A leucine on one of the target's helices was the most distinctive residue of the site, offering a branched, nonpolar side chain amid mostly small or polar neighbours. The target was a PrcB C-terminal domain-containing protein from Flavobacteriaceae, possibly a single domain of it, and the binder was a 67-residue minibinder. All structures and binding outcomes described here came from computation, and none from measurement.

Target sequence: MRSFIQTKYIIYTWLWIGALTTLGCSNTENPNDTIVYDLISKGNLYGDGAEGITQQNMIITTQLSWNALVSQMNTVNNVSDEFENLPIDYTSSTVIAVFEEVKSNGGYELELEIYSNQEQIEIQIISTSPGGNATTVITQPYIIVTIPKTDLPIQFQ

Starting binder: NSMSSEELDKLEALAHKTFLISIQIAFLIAKEAPDDEEITERTEEMLTIASKIYRRILEIIERRRRQ

Structure prediction before any mutation:
């Protein structure tokens, strides 16, 4: 009799997972909402990666982290003029910053496609390679945006 | 006129390294101790000072290398 009880609980667990994934689907359960982001800055850092920024995806929610990133980007480039007076309200906004690997060519461009569902925020990073004759300038592509603050987990694709 | 090219290179390297370390500390404090107001405030001050020193040193070096 005791083995029946444990087997019954295991079956319920598998059935619950299966039911969640196969039943209750409707058109409204599958649509991802596009998140319109506000662009802070996008472009390329020059100077062979002297800023020391590795390829990474950053979620910035504090003024200290933002100041650190801006300071790091300004090591050899003067990028702060584009956004040094832009206030960020961390109670309503979250900063997303994406840095690619240092490239041996210029002309790379980053874009984001951001989607929300009931479970998470999905961020797709779109990298466009240079067309035709690329220059031999060493660059690091980046994009920095804000999105509305969310309690959902953020996943980069 | 008072500093050699080698001394200017060393100054630039040390100032750059100090600034990068301050940035790394700021990121770590923001991640590991976001609610500690004292260390956050001291870290903001450190980052500001290190940034200003490094930027000023770059200006000094640029001016002297053009002479």
């Amino acid at each position: 009799m005791r083995s029946f009880i444990q087997t019954k609980y295991i079956i319920y667990t598998w059935l619950w997972i299966g039911a969640l994934t196969t039943l209750g689907c409707s058109n409204t359960e599958n649509p991802n909402d596009t998140i319109v982001y506000d662009l802070i800055s996008k472009g390329n850092l020059y100077g062979d990666g002297a800023e020391g920024i590795t390829q990474q995806n950053m979620i910035i929610t504090t003024q200290l982290s933002w100041n650190a990133l801006v300071s790091q980007m300004n090591t050899v480039n003067n990028v702060s003029d584009e956004f040094e007076n832009l206030p960020i309200d961390y109670t309503s906004s979250t900063v997303i910053a994406v840095f690619e690997e240092v490239k041996s060519n210029g002309g790379y461009e980053l874009e984001l496609e951001i989607y929300s569902n009931q479970e998470q925020i999905e961020i797709q990073i779109i990298s466009t390679s240079p067309g035709g004759n690329a220059t031999t300038v060493i660059t690091q592509p980046y994009i920095i945006v804000t999105i509305p603050k969310t309690d959902l987990p953020i996943q980069f694709q | 006129n008072s500093m050699s090219s080698e001394e200017l290179d060393k100054l630039e390297a040390l100032a750059h390294k100090t600034f990068l370390i301050s940035i790394q500390i700021a990121f770590l404090i923001a991640k590991e101790a976001p609610d500690d107001e004292e260390i956050t405030e001291r870290t903001e001050e450190m980052l500001t000072i290190a940034s200003k020193i490094y930027r000023r040193i770059l200006e000094i070096i640029e001016r002297r290398r053009r002479q």

That leucine, L64, was surrounded at the start by binder residues A26, I29 and A30 from the first helix and T43 and E44 from the second. Binder I23, F27 and L47 met around target A68, while F19 and Y54 covered target T75. Hydrogen bonds joined binder E44 to target N67 and binder H16 to the backbone of target A50. Each step introduced mutations into the best design so far and was judged against it.

## Step 1: H16V/A30T

The predicted effect of H16V/A30T was negative. Valine could not replace the histidine's hydrogen bond to the target A50 backbone. T30 kept the alanine's contacts with target L64 and S65, but neighbouring F27 lost S65, perhaps because of the added bulk. A new bond from binder Y54 to the target T75 backbone evidently did not compensate, and the pair was dropped.

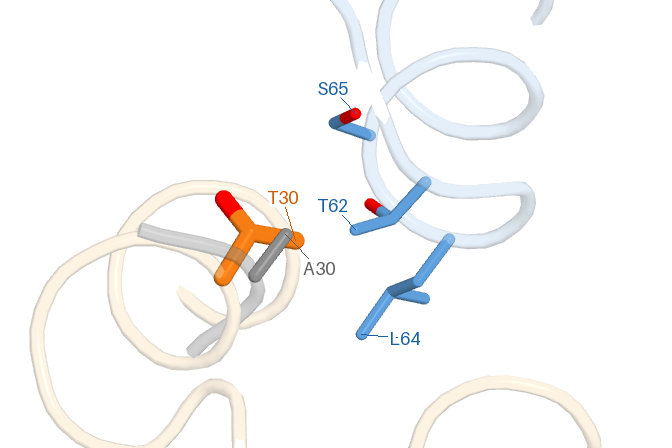
A30T beside target T62, L64 and S65, with the old binder laid onto the new pose (old side chain gray, new one orange, target residues blue). These views use one predicted model apiece and draw its polar contacts as dashes; only those that persist from model to model count as bonds in the text.

## Step 2: F27Y/R55V

With F27Y/R55V, the modelled interaction got weaker. Tyrosine kept the phenylalanine's packing on target M58, A68 and L69, lost S65, and added hydrogen bonds to Q72 and the L69 backbone. V55 gave up the arginine's marginal contacts with target N74 and N78, and binder H16 and Y54 also lost their partners. The new bonds may not have repaid the cost of burying a hydroxyl, though either mutation could have been responsible.

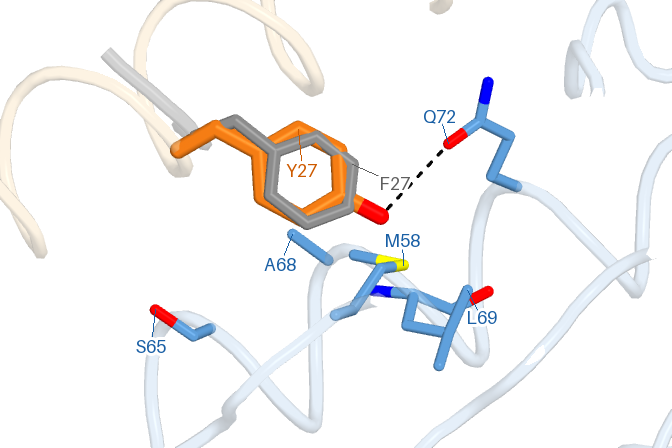
F27Y among target M58, S65, A68, L69 and Q72.

## Step 3: E44K/R55A

E44K/R55A weakened the modelled interaction. Lysine lay against target Q63 and L64 but lacked the glutamate's hydrogen bond to N67, and A55 made no lasting contact. Binder H16 and Y54 again lost their hold, as they had when R55 became valine, so removing the arginine may have contributed.

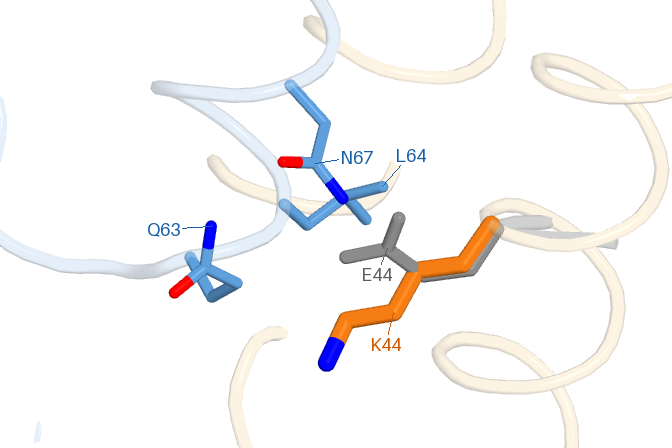
E44K near target Q63, L64 and N67, with the old binder laid onto the new pose.

## Step 4: F27I/A30S/R55A

For F27I/A30S/R55A, the predicted effect was strongly negative. The binder could not be placed reliably, so its new contacts were unknown. Since R55A had been compatible with a defined complex in step 3, suspicion fell on the other two: isoleucine lacked the ring that had spanned target M58, S65, A68 and L69, and serine brought a hydroxyl next to L64.

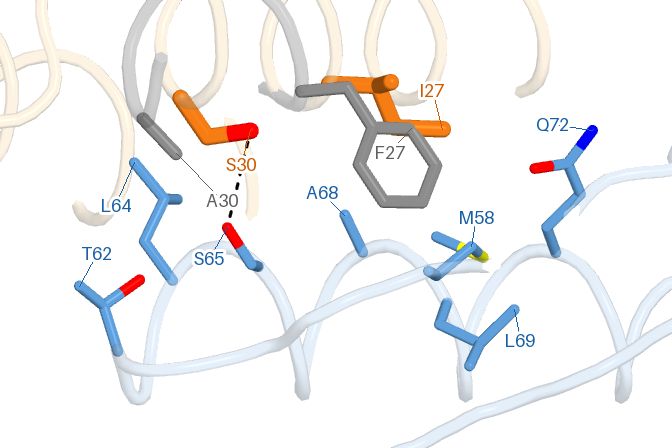
F27I and A30S with target M58, T62, L64, S65, A68, L69 and Q72.

## Step 5: F19H/I23V/E44K

F19H/I23V/E44K left the modelled interaction essentially unchanged. H19 exchanged packing on target S71 and T75 for a hydrogen bond to S71. The shorter V23 kept target A68 and Q72 but lost S71, while K44 only grazed L64 and N67. The new bond may have offset these losses, and the bond to N67 appeared dispensable in this combination. The starting design was retained.

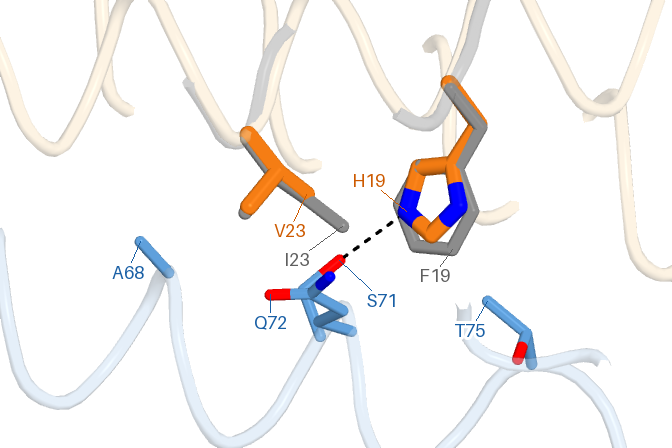
I23V and F19H beside target A68, S71, Q72 and T75, with the old binder laid onto the new pose.

## Step 6: I29M/E44W

The modelled interaction got much weaker with I29M/E44W, and no trustworthy complex emerged. Both original residues had packed on target L64, and E44 had also bonded to N67. A longer methionine and a bulky indole may have crowded the space around the leucine, but their effects could not be separated.

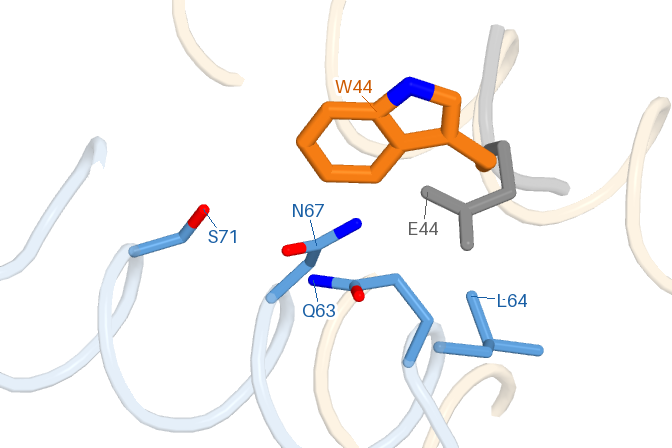
E44W near target Q63, L64, N67 and S71.

## Step 7: L20Y/L47D

L20Y/L47D had a large negative predicted effect, leaving the binder's placement uncertain. L20 had only brushed target E51, whereas L47 had rested on target N67, A68 and S71. Putting a carboxylate, which is costly to strip of water, into that central position was the likelier cause, although the tyrosine was never tested alone.

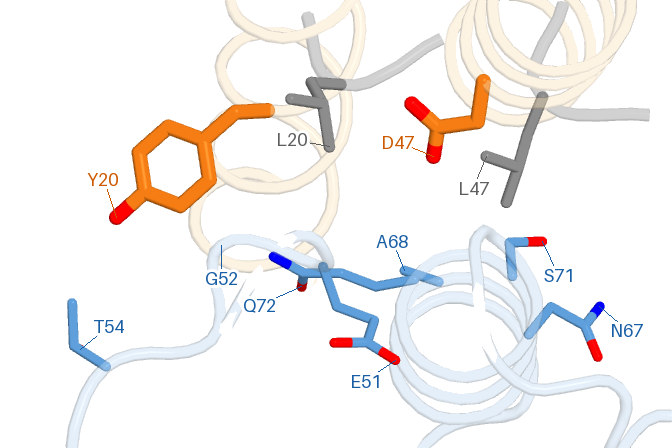
L20Y and L47D with target E51, G52, T54, N67, A68, S71 and Q72.

## Step 8: I29V

On introducing I29V, the modelled interaction got stronger. Valine packed on target L64 as isoleucine had, with one carbon fewer, and may have fitted the leucine more comfortably. The contacts did not explain the gain, since binder H16 lost its bond to target A50 and I23 lost target A68. This variant became the best design so far.

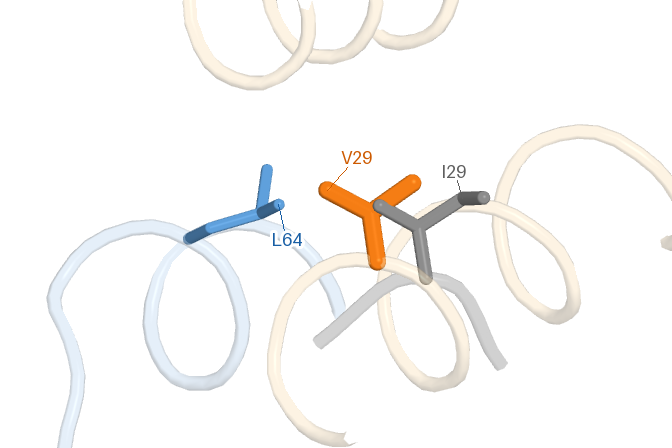
I29V beside target L64.

## Step 9: F19M/L47V/Y54I

The predicted effect of F19M/L47V/Y54I was sharply negative. M19 extended from target S71 to Q72 and T75, I54 packed on T75 more fully than the tyrosine then did, and binder H16 and I23 recovered contacts. However, V47 kept only target A68, losing N67 and S71, while binder F27 lost A68 and L69, and A30 lost L64. Losses at the centre seemed to outweigh gains at the rim.

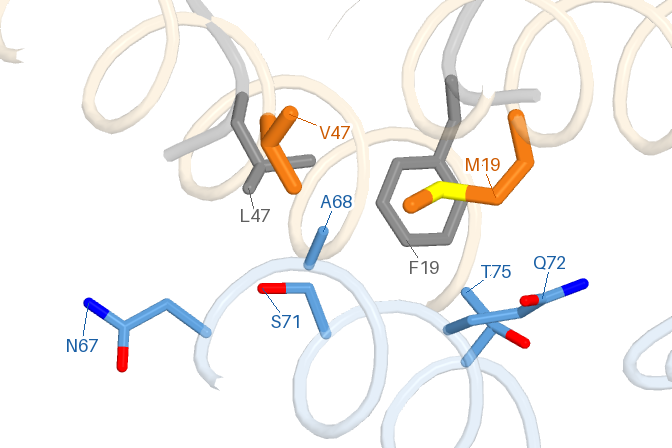
F19M and L47V along target N67, A68, S71, Q72 and T75.

## Step 10: L58D

L58D was neutral in its predicted effect. The binder's leucine had scarcely reached target T75, and the aspartate made no persistent contact, while binder I23 regained target A68. A charge was probably tolerated because this position lay outside the packed surface. The mutation was not kept.

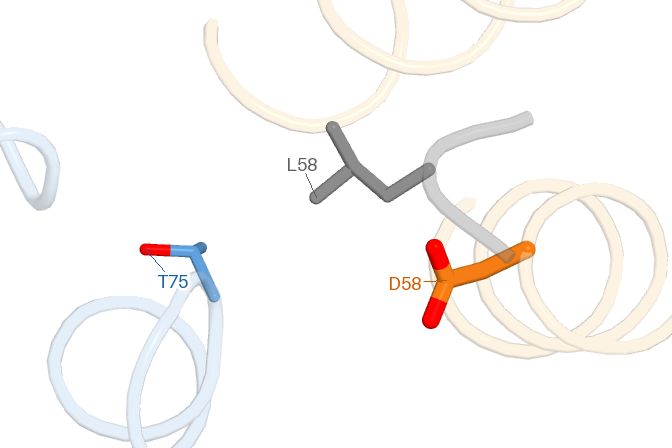
L58D near target T75.

## Step 11: E44D/R55H

E44D/R55H strengthened the modelled interaction. Aspartate preserved both the packing on target L64 and the hydrogen bond to N67 with a shorter, less flexible side chain. R55, by then bonded to target N78 and the N74 backbone, gave way to a histidine that bonded to the backbones of N74 and T75. Both residues may have made their polar contacts at less cost in mobility, and they were carried forward together.

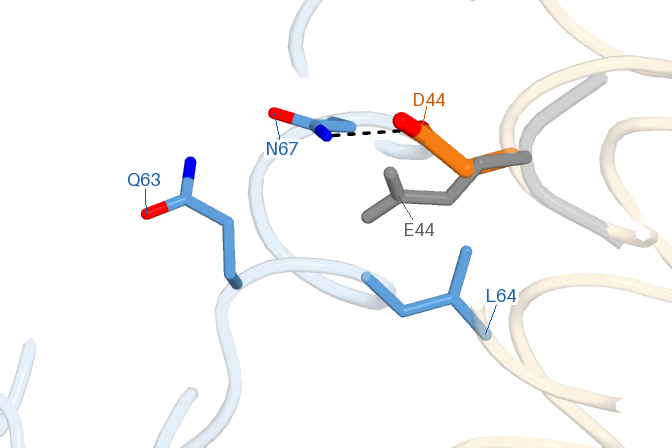
E44D beside target Q63, L64 and N67.

## Step 12: K31N

K31N had a negative predicted effect and was discarded. The lysine had made no stable contact, and the asparagine only skimmed target S65, while binder H55 lost its bond to the target T75 backbone. These small changes offered little explanation, though asparagine's poorer fit to a helix may have mattered.

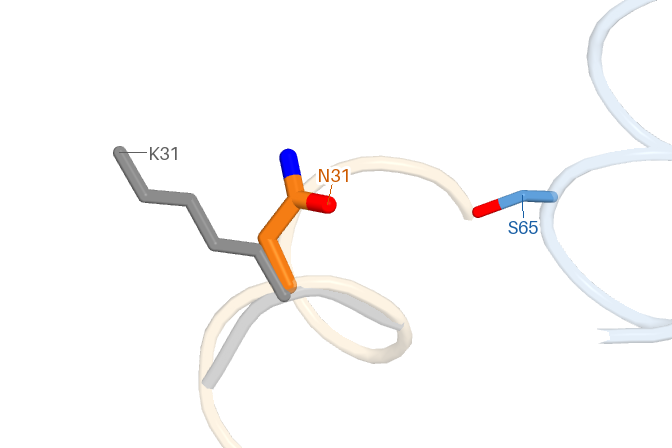
K31N near target S65.

## Step 13: F19L/L20M/R42A

With F19L/L20M/R42A, the predicted effect was positive. L19 kept target T75 but released S71, and M20 lightly touched target E51, Q72 and T75, where the leucine had made no steady contact. Position 42 engaged the target neither before nor after. Binder I23 regained target A68, while H55 lost its bond to T75. Flexible aliphatic side chains may have let the first helix settle better, but no single mutation could be credited. All three were adopted.

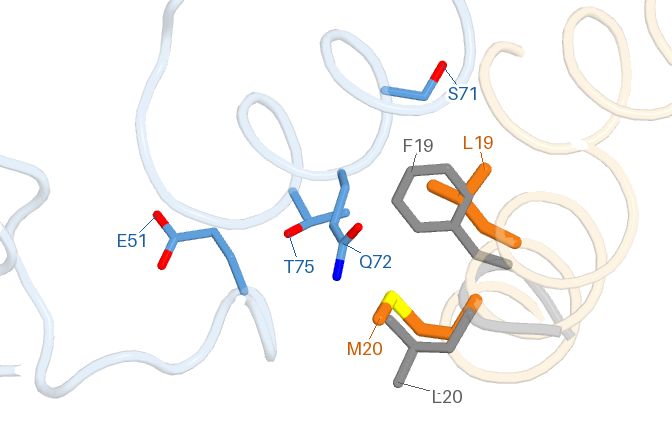
F19L and L20M with target E51, S71, Q72 and T75.

## Step 14: T43F/H55N

T43F/H55N made the modelled interaction far weaker. F43 still packed on target L64, but binder D44 lost that leucine and L47 lost target S71, suggesting that the ring had nudged the second helix away. N55 also gave up the histidine's packing on target N74, so the loss may have had two sources.

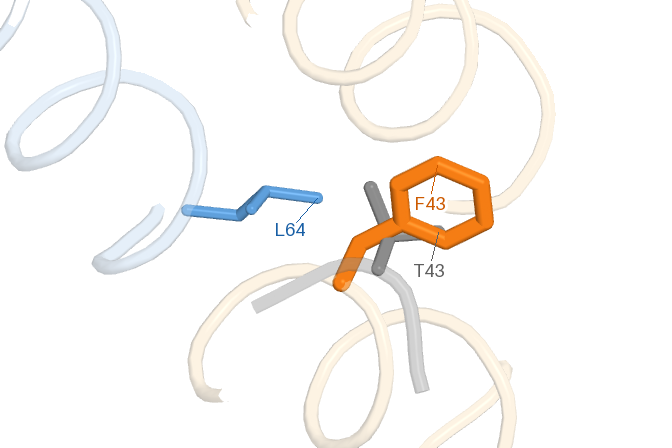
T43F beside target L64.

## Step 15: M20P/V29H/D44E

The predicted effect was heavily negative for M20P/V29H/D44E, which yielded no dependable binding arrangement. Proline removed the methionine's light contacts and probably disturbed the first helix, while histidine put a larger, polar ring where valine had met target L64. Glutamate at 44 had bonded to target N67 in earlier designs, making it the least likely cause.

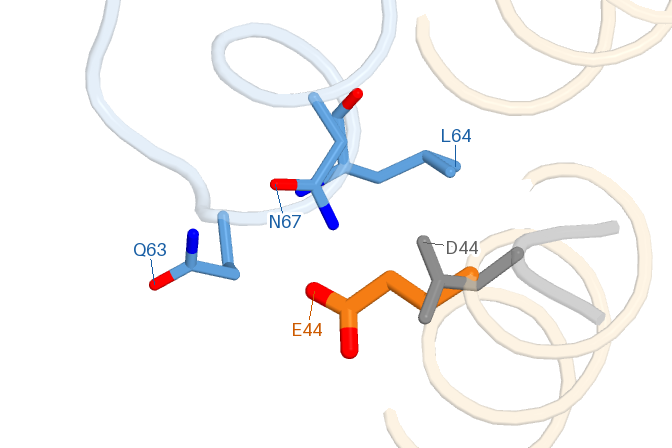
D44E near target Q63, L64 and N67, with the variant laid onto the earlier design's pose.

## Step 16: F27M

After F27M, the modelled interaction got much weaker. Methionine held only target A68, losing the phenylalanine's contacts with M58, S65 and L69, and new packing of binder M20 on target T75 did not make up for it. As a lone mutation, this was the clearest evidence that hydrophobicity was insufficient at position 27 and that the broad, rigid ring probably mattered.

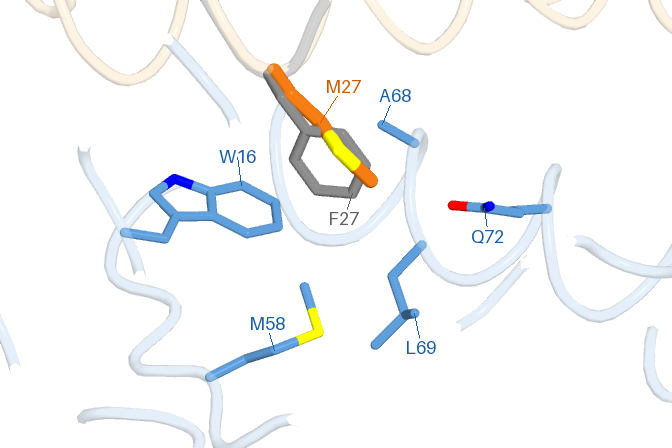
F27M among target W16, M58, A68, L69 and Q72, with the old binder laid onto the new pose.

## Step 17: I23D/D44G

For I23D/D44G, the predicted effect was negative by a wide margin, and the binder's position was unresolved. Aspartate introduced a charge where isoleucine had covered target A68, S71 and Q72. Glycine removed the side chain that had engaged target L64 and N67 and may also have loosened the second helix. Either could have accounted for the result.

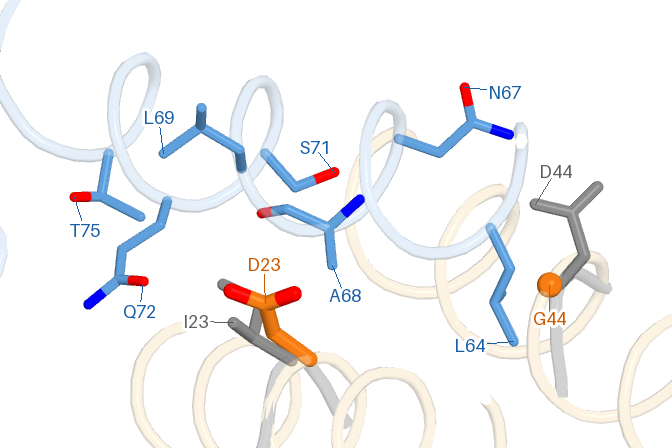
I23D and D44G along target L64, N67, A68, L69, S71, Q72 and T75, with the variant laid onto the earlier design's pose.

## What the predictions favored

The overall best design came from step 13 and carried F19L/L20M/I29V/R42A/E44D/R55H. Its modelled interaction was much stronger than that of the starting binder, and its interface was predicted with confidence.

Final binder: NSMSSEELDKLEALAHKTLMISIQIAFLVAKEAPDDEEITEATDEMLTIASKIYHRILEIIERRRRQ

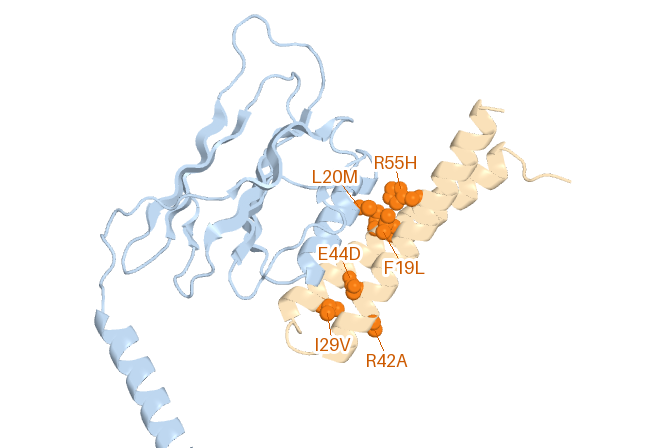
The whole final complex, with the target pale blue, the binder pale orange and the side chains that differ from the start as orange spheres.

The predictions favored compact side chains around target L64, supplied by binder A26, V29, A30, T40, T43 and D44, the last also bonding to target N67. Beside them, they favored phenylalanine at 27 across target M58, S65, A68 and L69, with nonpolar I23 and L47 covering A68 and S71. The end of the site around target T75 accepted more variety, and did best with binder L19 and Y54 on T75, M20 nearby and H55 against target N74.

The choices to avoid were methionine at 27 and, less certainly, asparagine at 31, each of which weakened predicted binding alone. Evidence from combined mutations also argued against other replacements for F27, added bulk around target L64, aspartate at 23 or 47, a shorter side chain at 47, and proline or glycine within the contacting helices. Overall, the predictions favored close nonpolar packing along the target helix over extra hydrogen bonds.